The starting design is a minibinder of 82 residues that lays three strands and a loop against a DUF922 domain-containing protein from Cnuella takakiae. Every structure and every effect on binding described here comes from a structure prediction model, so each is presumably a reasonable guess, but none is a measurement.

Target sequence: MAVEGFTTKLAWSQFQNFTTRPAFETEDAQIHSKMGFSNIKLKSKGKSVGIADIDIKLYLVSEECWVVTKEMSNYLLKHEQGHYDILALSARELYKKLLTLSALNTQQLQESVTQLSEKTQERVKKVDERYDQQTNHSRDKAAQQIWDQKIAAEKQKPDGSIDNLP

Starting binder sequence: SLHILVAGVDKETNEEIFASFPLDVTREEIREAVAPYNLDPDSLSVTLGDLDADEEKVLTEEDLEAEEEAYEMVKEIMEELQ

Backbone model:
Amino acid sequence: MAVEGFTTKLAWSQFQNFTTRPAFETEDAQIHSKMGFSNIKLKSKGKSVGIADIDIKLYLVSEECWVVTKEMSNYLLKHEQGHYDILALSARELYKKLLTLSALNTQQLQESVTQLSEKTQERVKKVDERYDQQTNHSRDKAAQQIWDQKIAAEKQKPDGSIDNLP
Amino acid sequence: SLHILVAGVDKETNEEIFASFPLDVTREEIREAVAPYNLDPDSLSVTLGDLDADEEKVLTEEDLEAEEEAYEMVKEIMEELQ
């Protein structure tokens, strides 16, 4: 309800399968996940407007998701699942923040939603970069295990946050 | 007083578009306000809200009928603009 796709488990069938690594790429897989809003209902209280309800849906941008076929493994898929889960955690945080927004009019509310979404995307990008740097793009198994455990722990908490990841 | 609170999603940009109108808004005024966007009629949400009340207003049955009429009017306008 709050975030559609929060518990989704990825499968390689959701990725483009390349026999050779794309030009100028050094990685064995890439994922691009996004969040979309739907069923947005506004409300008013006092002299302010806010959001009464909203749905967030997580999805893959299929044309930007790929894996080199020789490198496919359950281990690599779990690394890509980590990127997806980082976004899922941030979407749940965003959902809670959106429901607390209050503005003087619908135009200001729209601006606040845009700002909050953009800030969330910037935070996700930075955490994604740290995730790849610390795990050496899945190649550091000890670091990957630490990230897997912390991500799982935060997903189990109703108020879990990407700020609590390594 | 009650206002018509509109939310929708632009099909080209995927951005949320919000608007509010007084209950006596004309069809032409709504059209002018939404025409700059390529809103998906299936994404449309219309809610009546009192922008002057300290508390969230409980809508009467008459208010709910007006809300449905506003929804249908805004949806028709969006479909005409497609």

On the binder's first strand, L5 rests against the target's L42 and K43, and A7 against I40 and L42. On the second, E16 meets the target's F37 and I40, while F18 nestles among I40, L42 and the helix residues T106, L109, Q110 and V113. Hydrogen bonds involving backbone atoms link the binder's F18, S20, S45, D50 and A53 to the target's Q110, T106, I40, S44 and G46, respectively. Each new design is built on the best so far, the incumbent, and compared with it. Mutations are always in the binder.

What happens when A7H, L51K and A53P are made together? A7 sits against the target's I40 and L42, loop residue L51 grazes S44, G46, K47 and V49, and A53 shares a backbone hydrogen bond with G46. Predicted binding is much weaker, and the starting design stays the incumbent. No reliable bound arrangement emerges. Histidine may crowd its site, and proline lacks a backbone NH to donate, but the blame cannot be assigned among three simultaneous mutations.

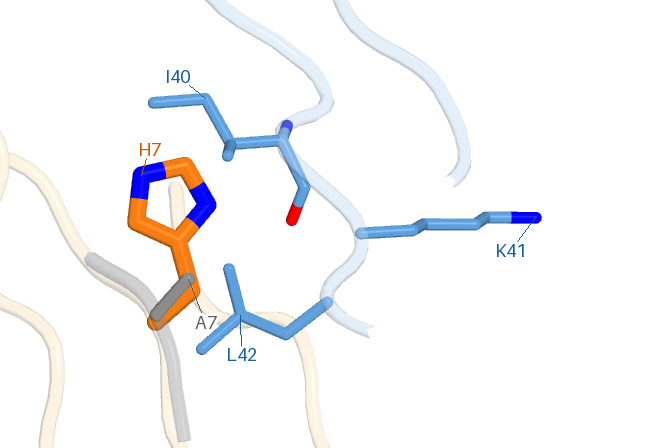
A7H overlaid on the starting pose near the target's I40, K41 and L42, with the old side chain in gray, the new one in orange and target residues in blue. Dashes in these pictures mark polar contacts in a single prediction; only those that persist from model to model count as bonds in the text.

How does the combination E12K, A19Q and D42E fare? The binder's E12 and D42 lie in loops with no lasting target contact, and A19, on the second strand, just brushes the target's T106. This design is a better predicted binder and becomes the incumbent, so all three mutations carry forward. The new residues touch the target no more than the old ones did. However, the binder's E16 leaves I40 to lie against V113 and hydrogen bond with T114, and S20 settles against T106. The gain may come from this adjusted fit along the target helix, though no single mutation can be credited.

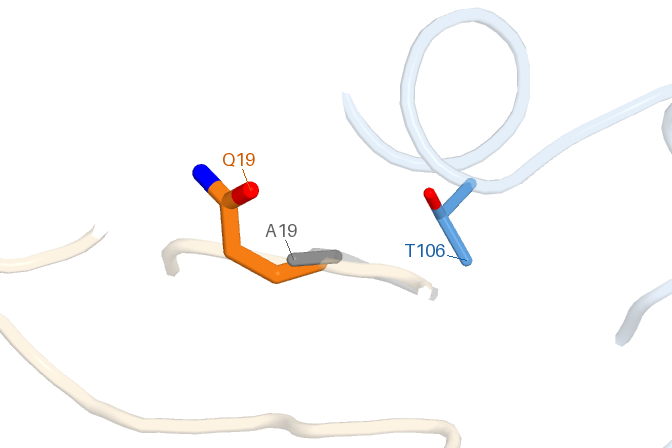
A19Q beside the target's T106.

What does E16N do? In the incumbent, E16 lies against the target's F37 and V113 and hydrogen bonds with T114. The mutation is predicted to impair binding severely and is dropped. The binder can no longer be placed with confidence. Asparagine is shorter and carries its polar group close to the backbone, so it probably cannot span these partners as glutamate does.

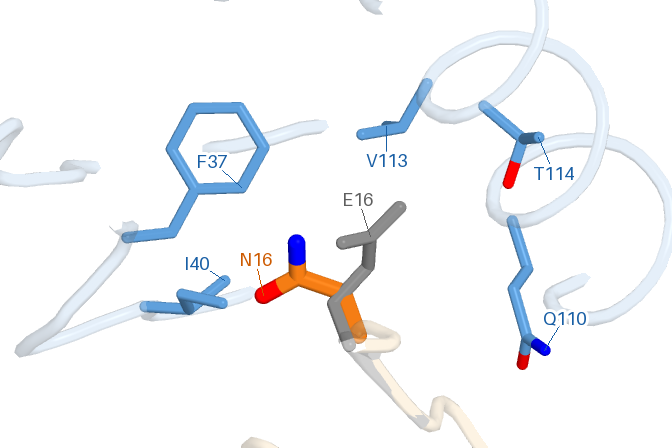
E16N overlaid on the incumbent's pose among the target's F37, I40, Q110, V113 and T114.

Does E55A matter? E55 is a binder loop residue that only skims the target's G46. Predicted affinity is far lower, and the incumbent stands. The model finds no dependable pose, a result that so faint a contact does not explain.

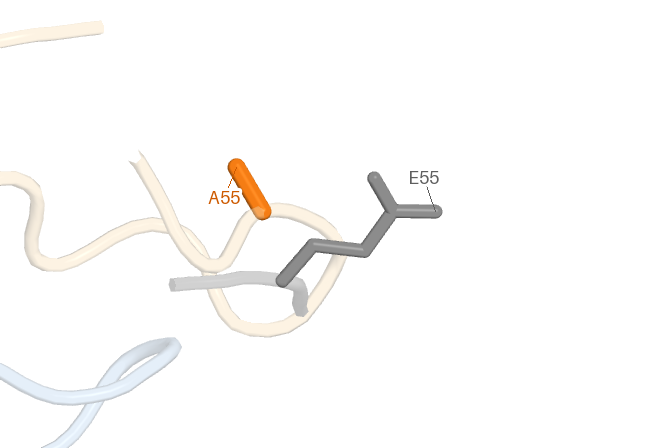
E55A overlaid on the incumbent's pose, with no target residue close enough to be drawn.

What follows from Q19W, which puts a large aromatic ring on the second strand? Q19 makes only glancing contact with the target's T106. The mutation is expected to hurt considerably and is not kept. Tryptophan merely brushes L42 and T106, while the binder's E16 loses its contacts with V113 and T114, and S20 no longer rests against T106. The bulky ring may shift the strand along the helix without supplying useful packing of its own.

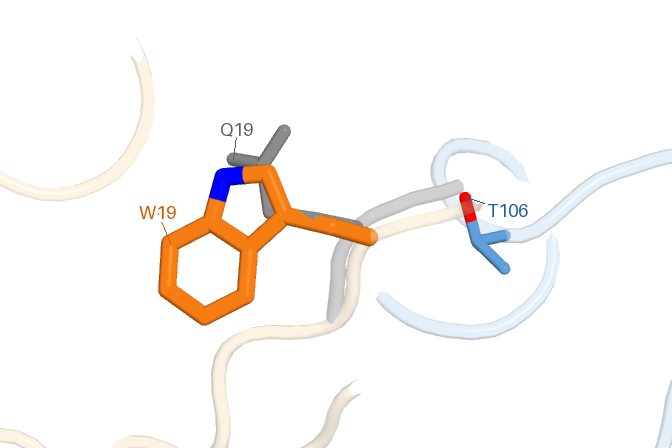
Q19W beside the target's T106.

How do A7L, Q19D and E55K behave as a set? A7 lies against the target's I40 and L42, while Q19 and E55 lightly touch T106 and G46, respectively. The result is a much poorer predicted binder, and none of the three is retained. There is no trustworthy pose to inspect. Leucine could be too large for position 7, and replacing E55 has already proved costly on its own, but this design cannot separate the effects.

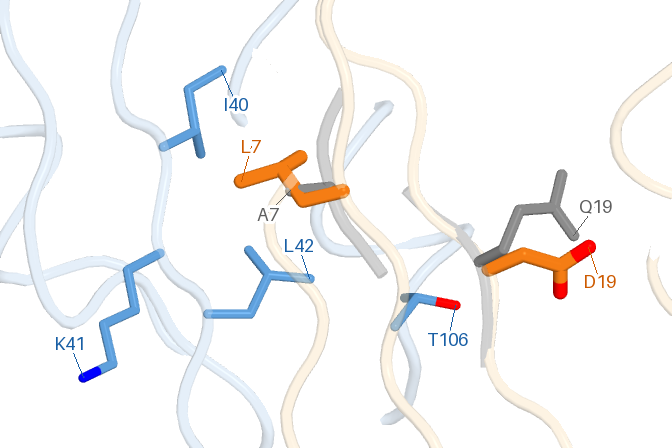
A7L and Q19D overlaid on the incumbent's pose near the target's I40, K41, L42 and T106.

What is the effect of the charge reversal E56K? The binder's E56 is in a loop, at the fringe of the target's K45. Predicted binding is far weaker, leaving the incumbent in place. No convincing complex forms in the model. One plausible reason is electrostatic: this part of the target carries K43, K45 and K47, which should suit a nearby glutamate better than another lysine.

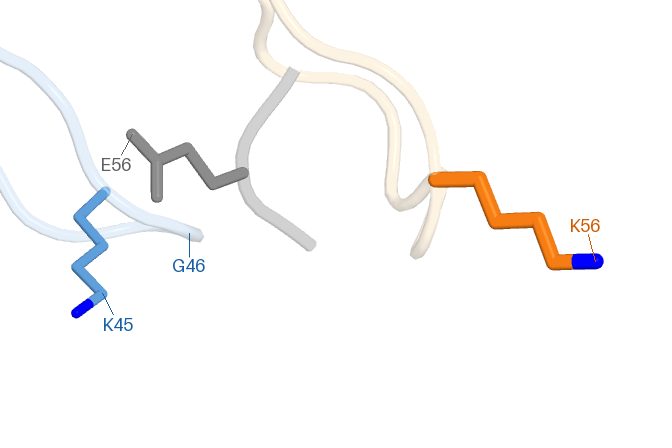
E56K overlaid on the incumbent's pose near the target's K45 and G46.

What about G49P, on the third strand? G49 has only a passing contact with the target's S44. This mutation is predicted to impair binding greatly and is set aside. The binder's placement becomes uncertain. Proline restricts the backbone and removes an NH, so it may distort the strand just before D50, whose backbone hydrogen bonds with S44.

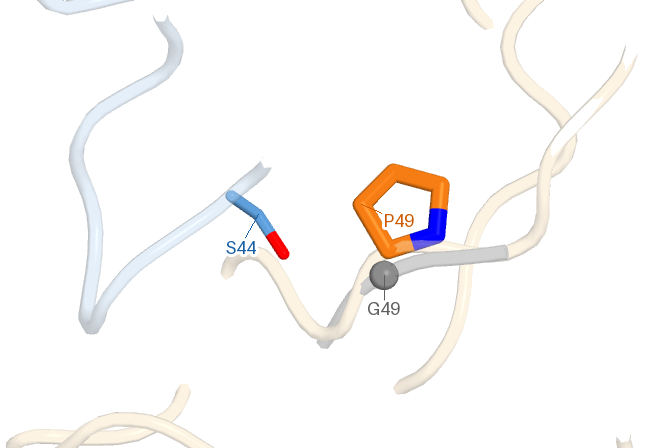
G49P overlaid on the incumbent's pose beside the target's S44.

How does the binder respond to A7G? The methyl group of A7 fits against the target's I40 and L42. Without it, predicted affinity is much lower, so alanine stays. Glycine retains only a trace of contact with I40. Elsewhere, the binder's V9, E16 and S43 pick up contacts with F37, I40 and S38, respectively, but the E16 hydrogen bond to T114 and the packing of S20 on T106 disappear. Glycine probably leaves a gap and makes the strand more flexible, and the new contacts do not appear to compensate.

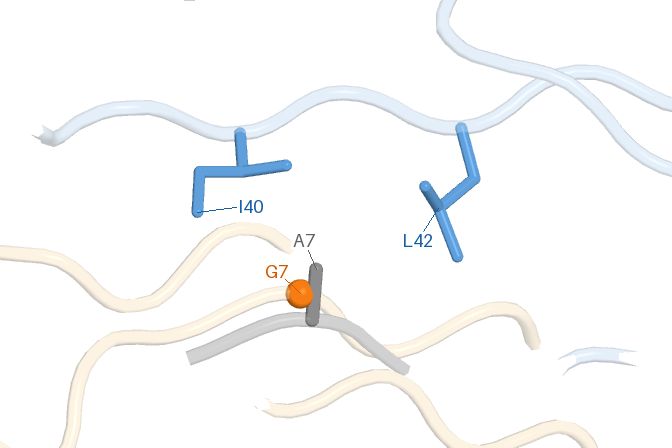
A7G beside the target's I40 and L42.

What comes of E16L? Glutamate here touches the target's F37 and V113 and hydrogen bonds with T114. Predicted binding is essentially unchanged, and the incumbent keeps its place. Leucine contacts F37, I40, I54 and V113, and its backbone hydrogen bonds with Q110. The binder also gains contacts from V9 to F37 and F18 to I51, plus a hydrogen bond from N14 to the backbone of M35. Against that, the T114 bond is gone, L5 leaves K43, F18 leaves I40, and T47 loses a hydrogen bond to the backbone of L42. The hydrophobic site seems to welcome leucine, but losses elsewhere may cancel the benefit.

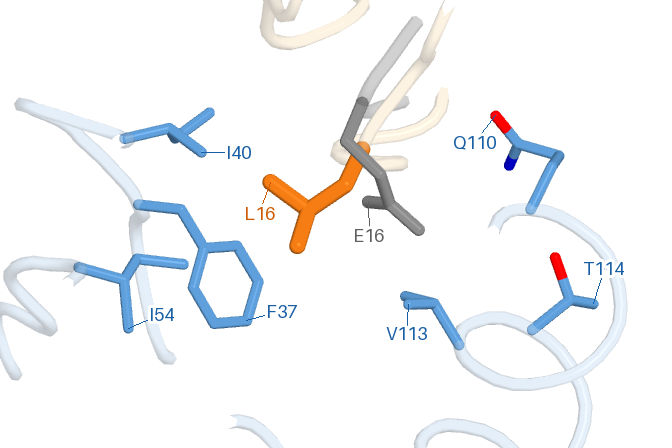
E16L among the target's F37, I40, I54, Q110, V113 and T114.

Where does L5W lead? L5, on the first strand, lies against the target's L42 and K43. The design is a far poorer predicted binder and is discarded. It yields no credible bound structure. Tryptophan is hydrophobic like leucine, but its broad, rigid ring probably needs more room than this site offers.

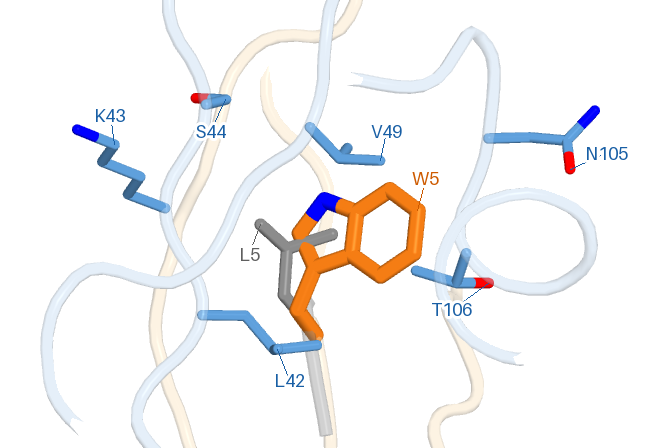
L5W overlaid on the incumbent's pose near the target's L42, K43, S44, V49, N105 and T106.

What does D52E, which keeps the charge and adds one methylene group, bring about? D52 is a loop residue in marginal contact with the target's K47. The mutation is expected to hurt a great deal, so aspartate remains. Glutamate touches K47 just as lightly, and the contacts offer no explanation for the drop.

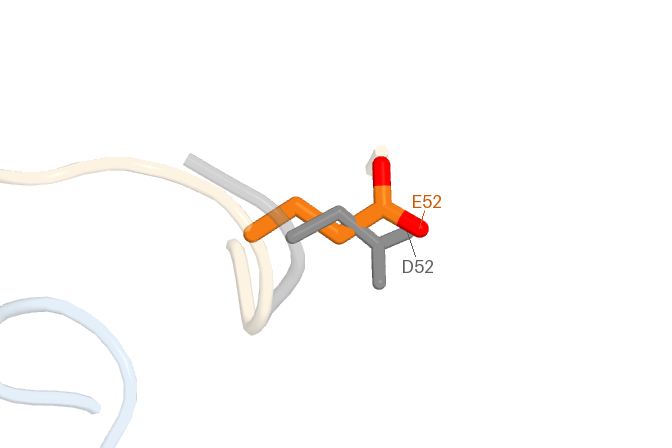
D52E, with no target residue close enough to be drawn.

How does I17D turn out? I17, between E16 and F18 on the second strand, only grazes the target's Q110. Predicted affinity falls sharply, and the incumbent is retained. Aspartate also grazes Q110, and the binder's A53 gains a backbone hydrogen bond with K47, but E16 loses its bond to T114. Isoleucine favors strands much more than aspartate does, so the mutation may unsettle the segment that presents both neighbors to the target.

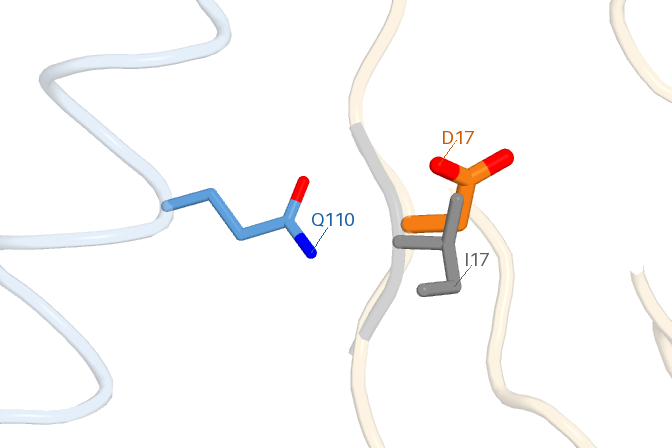
I17D beside the target's Q110.

What results from E16M? E16 again starts out against the target's F37 and V113, with a hydrogen bond to T114. Predicted binding is stronger, and this design becomes the incumbent. Methionine gives up the hydrogen bond but packs against F37, I40, I54 and V113. The binder's V9 now meets F37, N14 hydrogen bonds to the backbone of M35, and D54 forms a backbone hydrogen bond with G46. Leucine reaches the same hydrophobic residues, so the advantage may lie in methionine's flexible, unbranched chain, which seems to fill the site without displacing L5, F18 or T47.

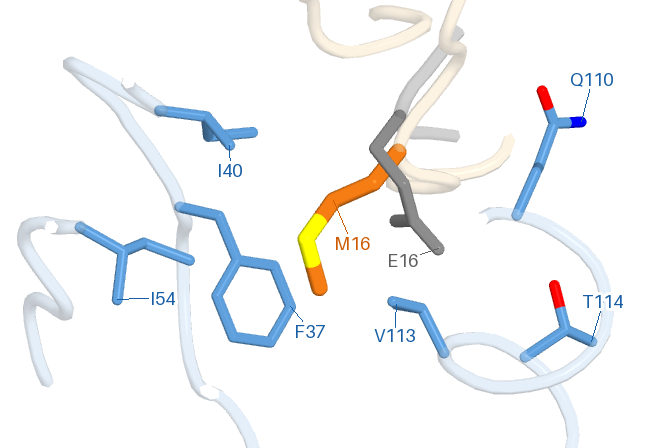
E16M among the target's F37, I40, I54, Q110, V113 and T114.

What happens with A7D? A7 still rests against the target's I40 and L42. Predicted binding is much weaker, and the mutation is not adopted. The model cannot settle on a pose. Aspartate would press a charge against two hydrophobic side chains, probably shedding water without finding a polar partner in return.

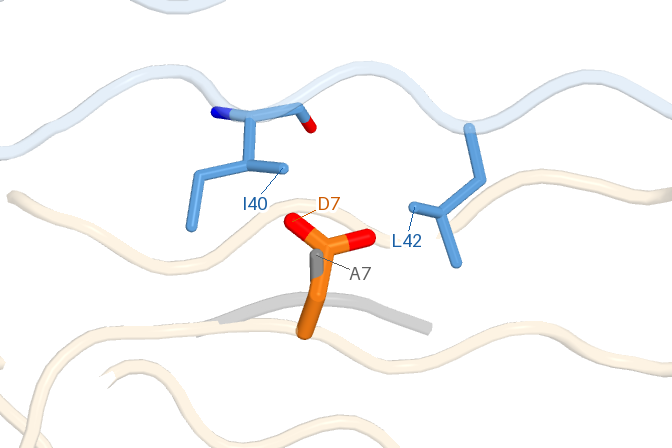
A7D overlaid on the incumbent's pose beside the target's I40 and L42.

The best design overall carries E12K, E16M, A19Q and D42E. It is a far better predicted binder than the starting design, and its interface is modelled with confidence.

Final binder sequence: SLHILVAGVDKKTNEMIFQSFPLDVTREEIREAVAPYNLDPESLSVTLGDLDADEEKVLTEEDLEAEEEAYEMVKEIMEELQ

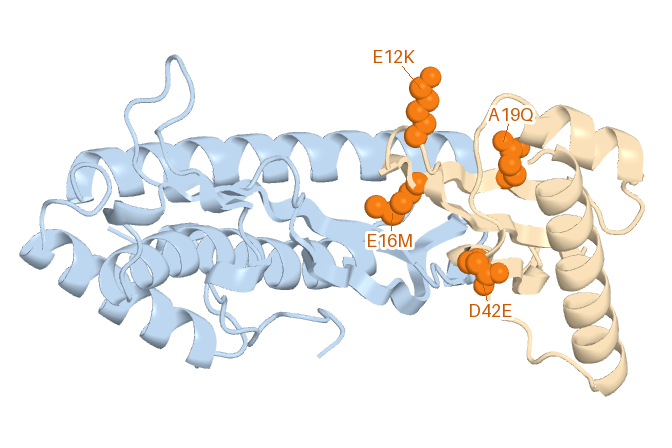
The whole final complex, with the target in pale blue, the binder in pale orange and the side chains that differ from the start as orange spheres.

For this target, the predictions favor well-fitted hydrophobic side chains along the binder's first two strands. Position 16 does best with a long, flexible, nonpolar residue reaching the target's F37, I40, I54 and V113, with V9 also covering F37. F18, never varied, anchors the neighboring patch between the target's L42 and its helix. Position 7 favors a small alanine against I40 and L42, and position 5 prefers leucine to tryptophan. Around this core, the binder's N14, S45, T47, D50 and D54 hydrogen bond with the target's M35, I40, L42, S44 and G46, respectively.

The predictions argue against glycine or aspartate at binder position 7, asparagine at 16, bulky rings at 5 and 19, aspartate at 17 and proline at 49. They also favor keeping D52, E55 and E56 as they are, near the target's lysine-rich turn: even where a residue hardly touches the target, changing it can cost much of the predicted affinity.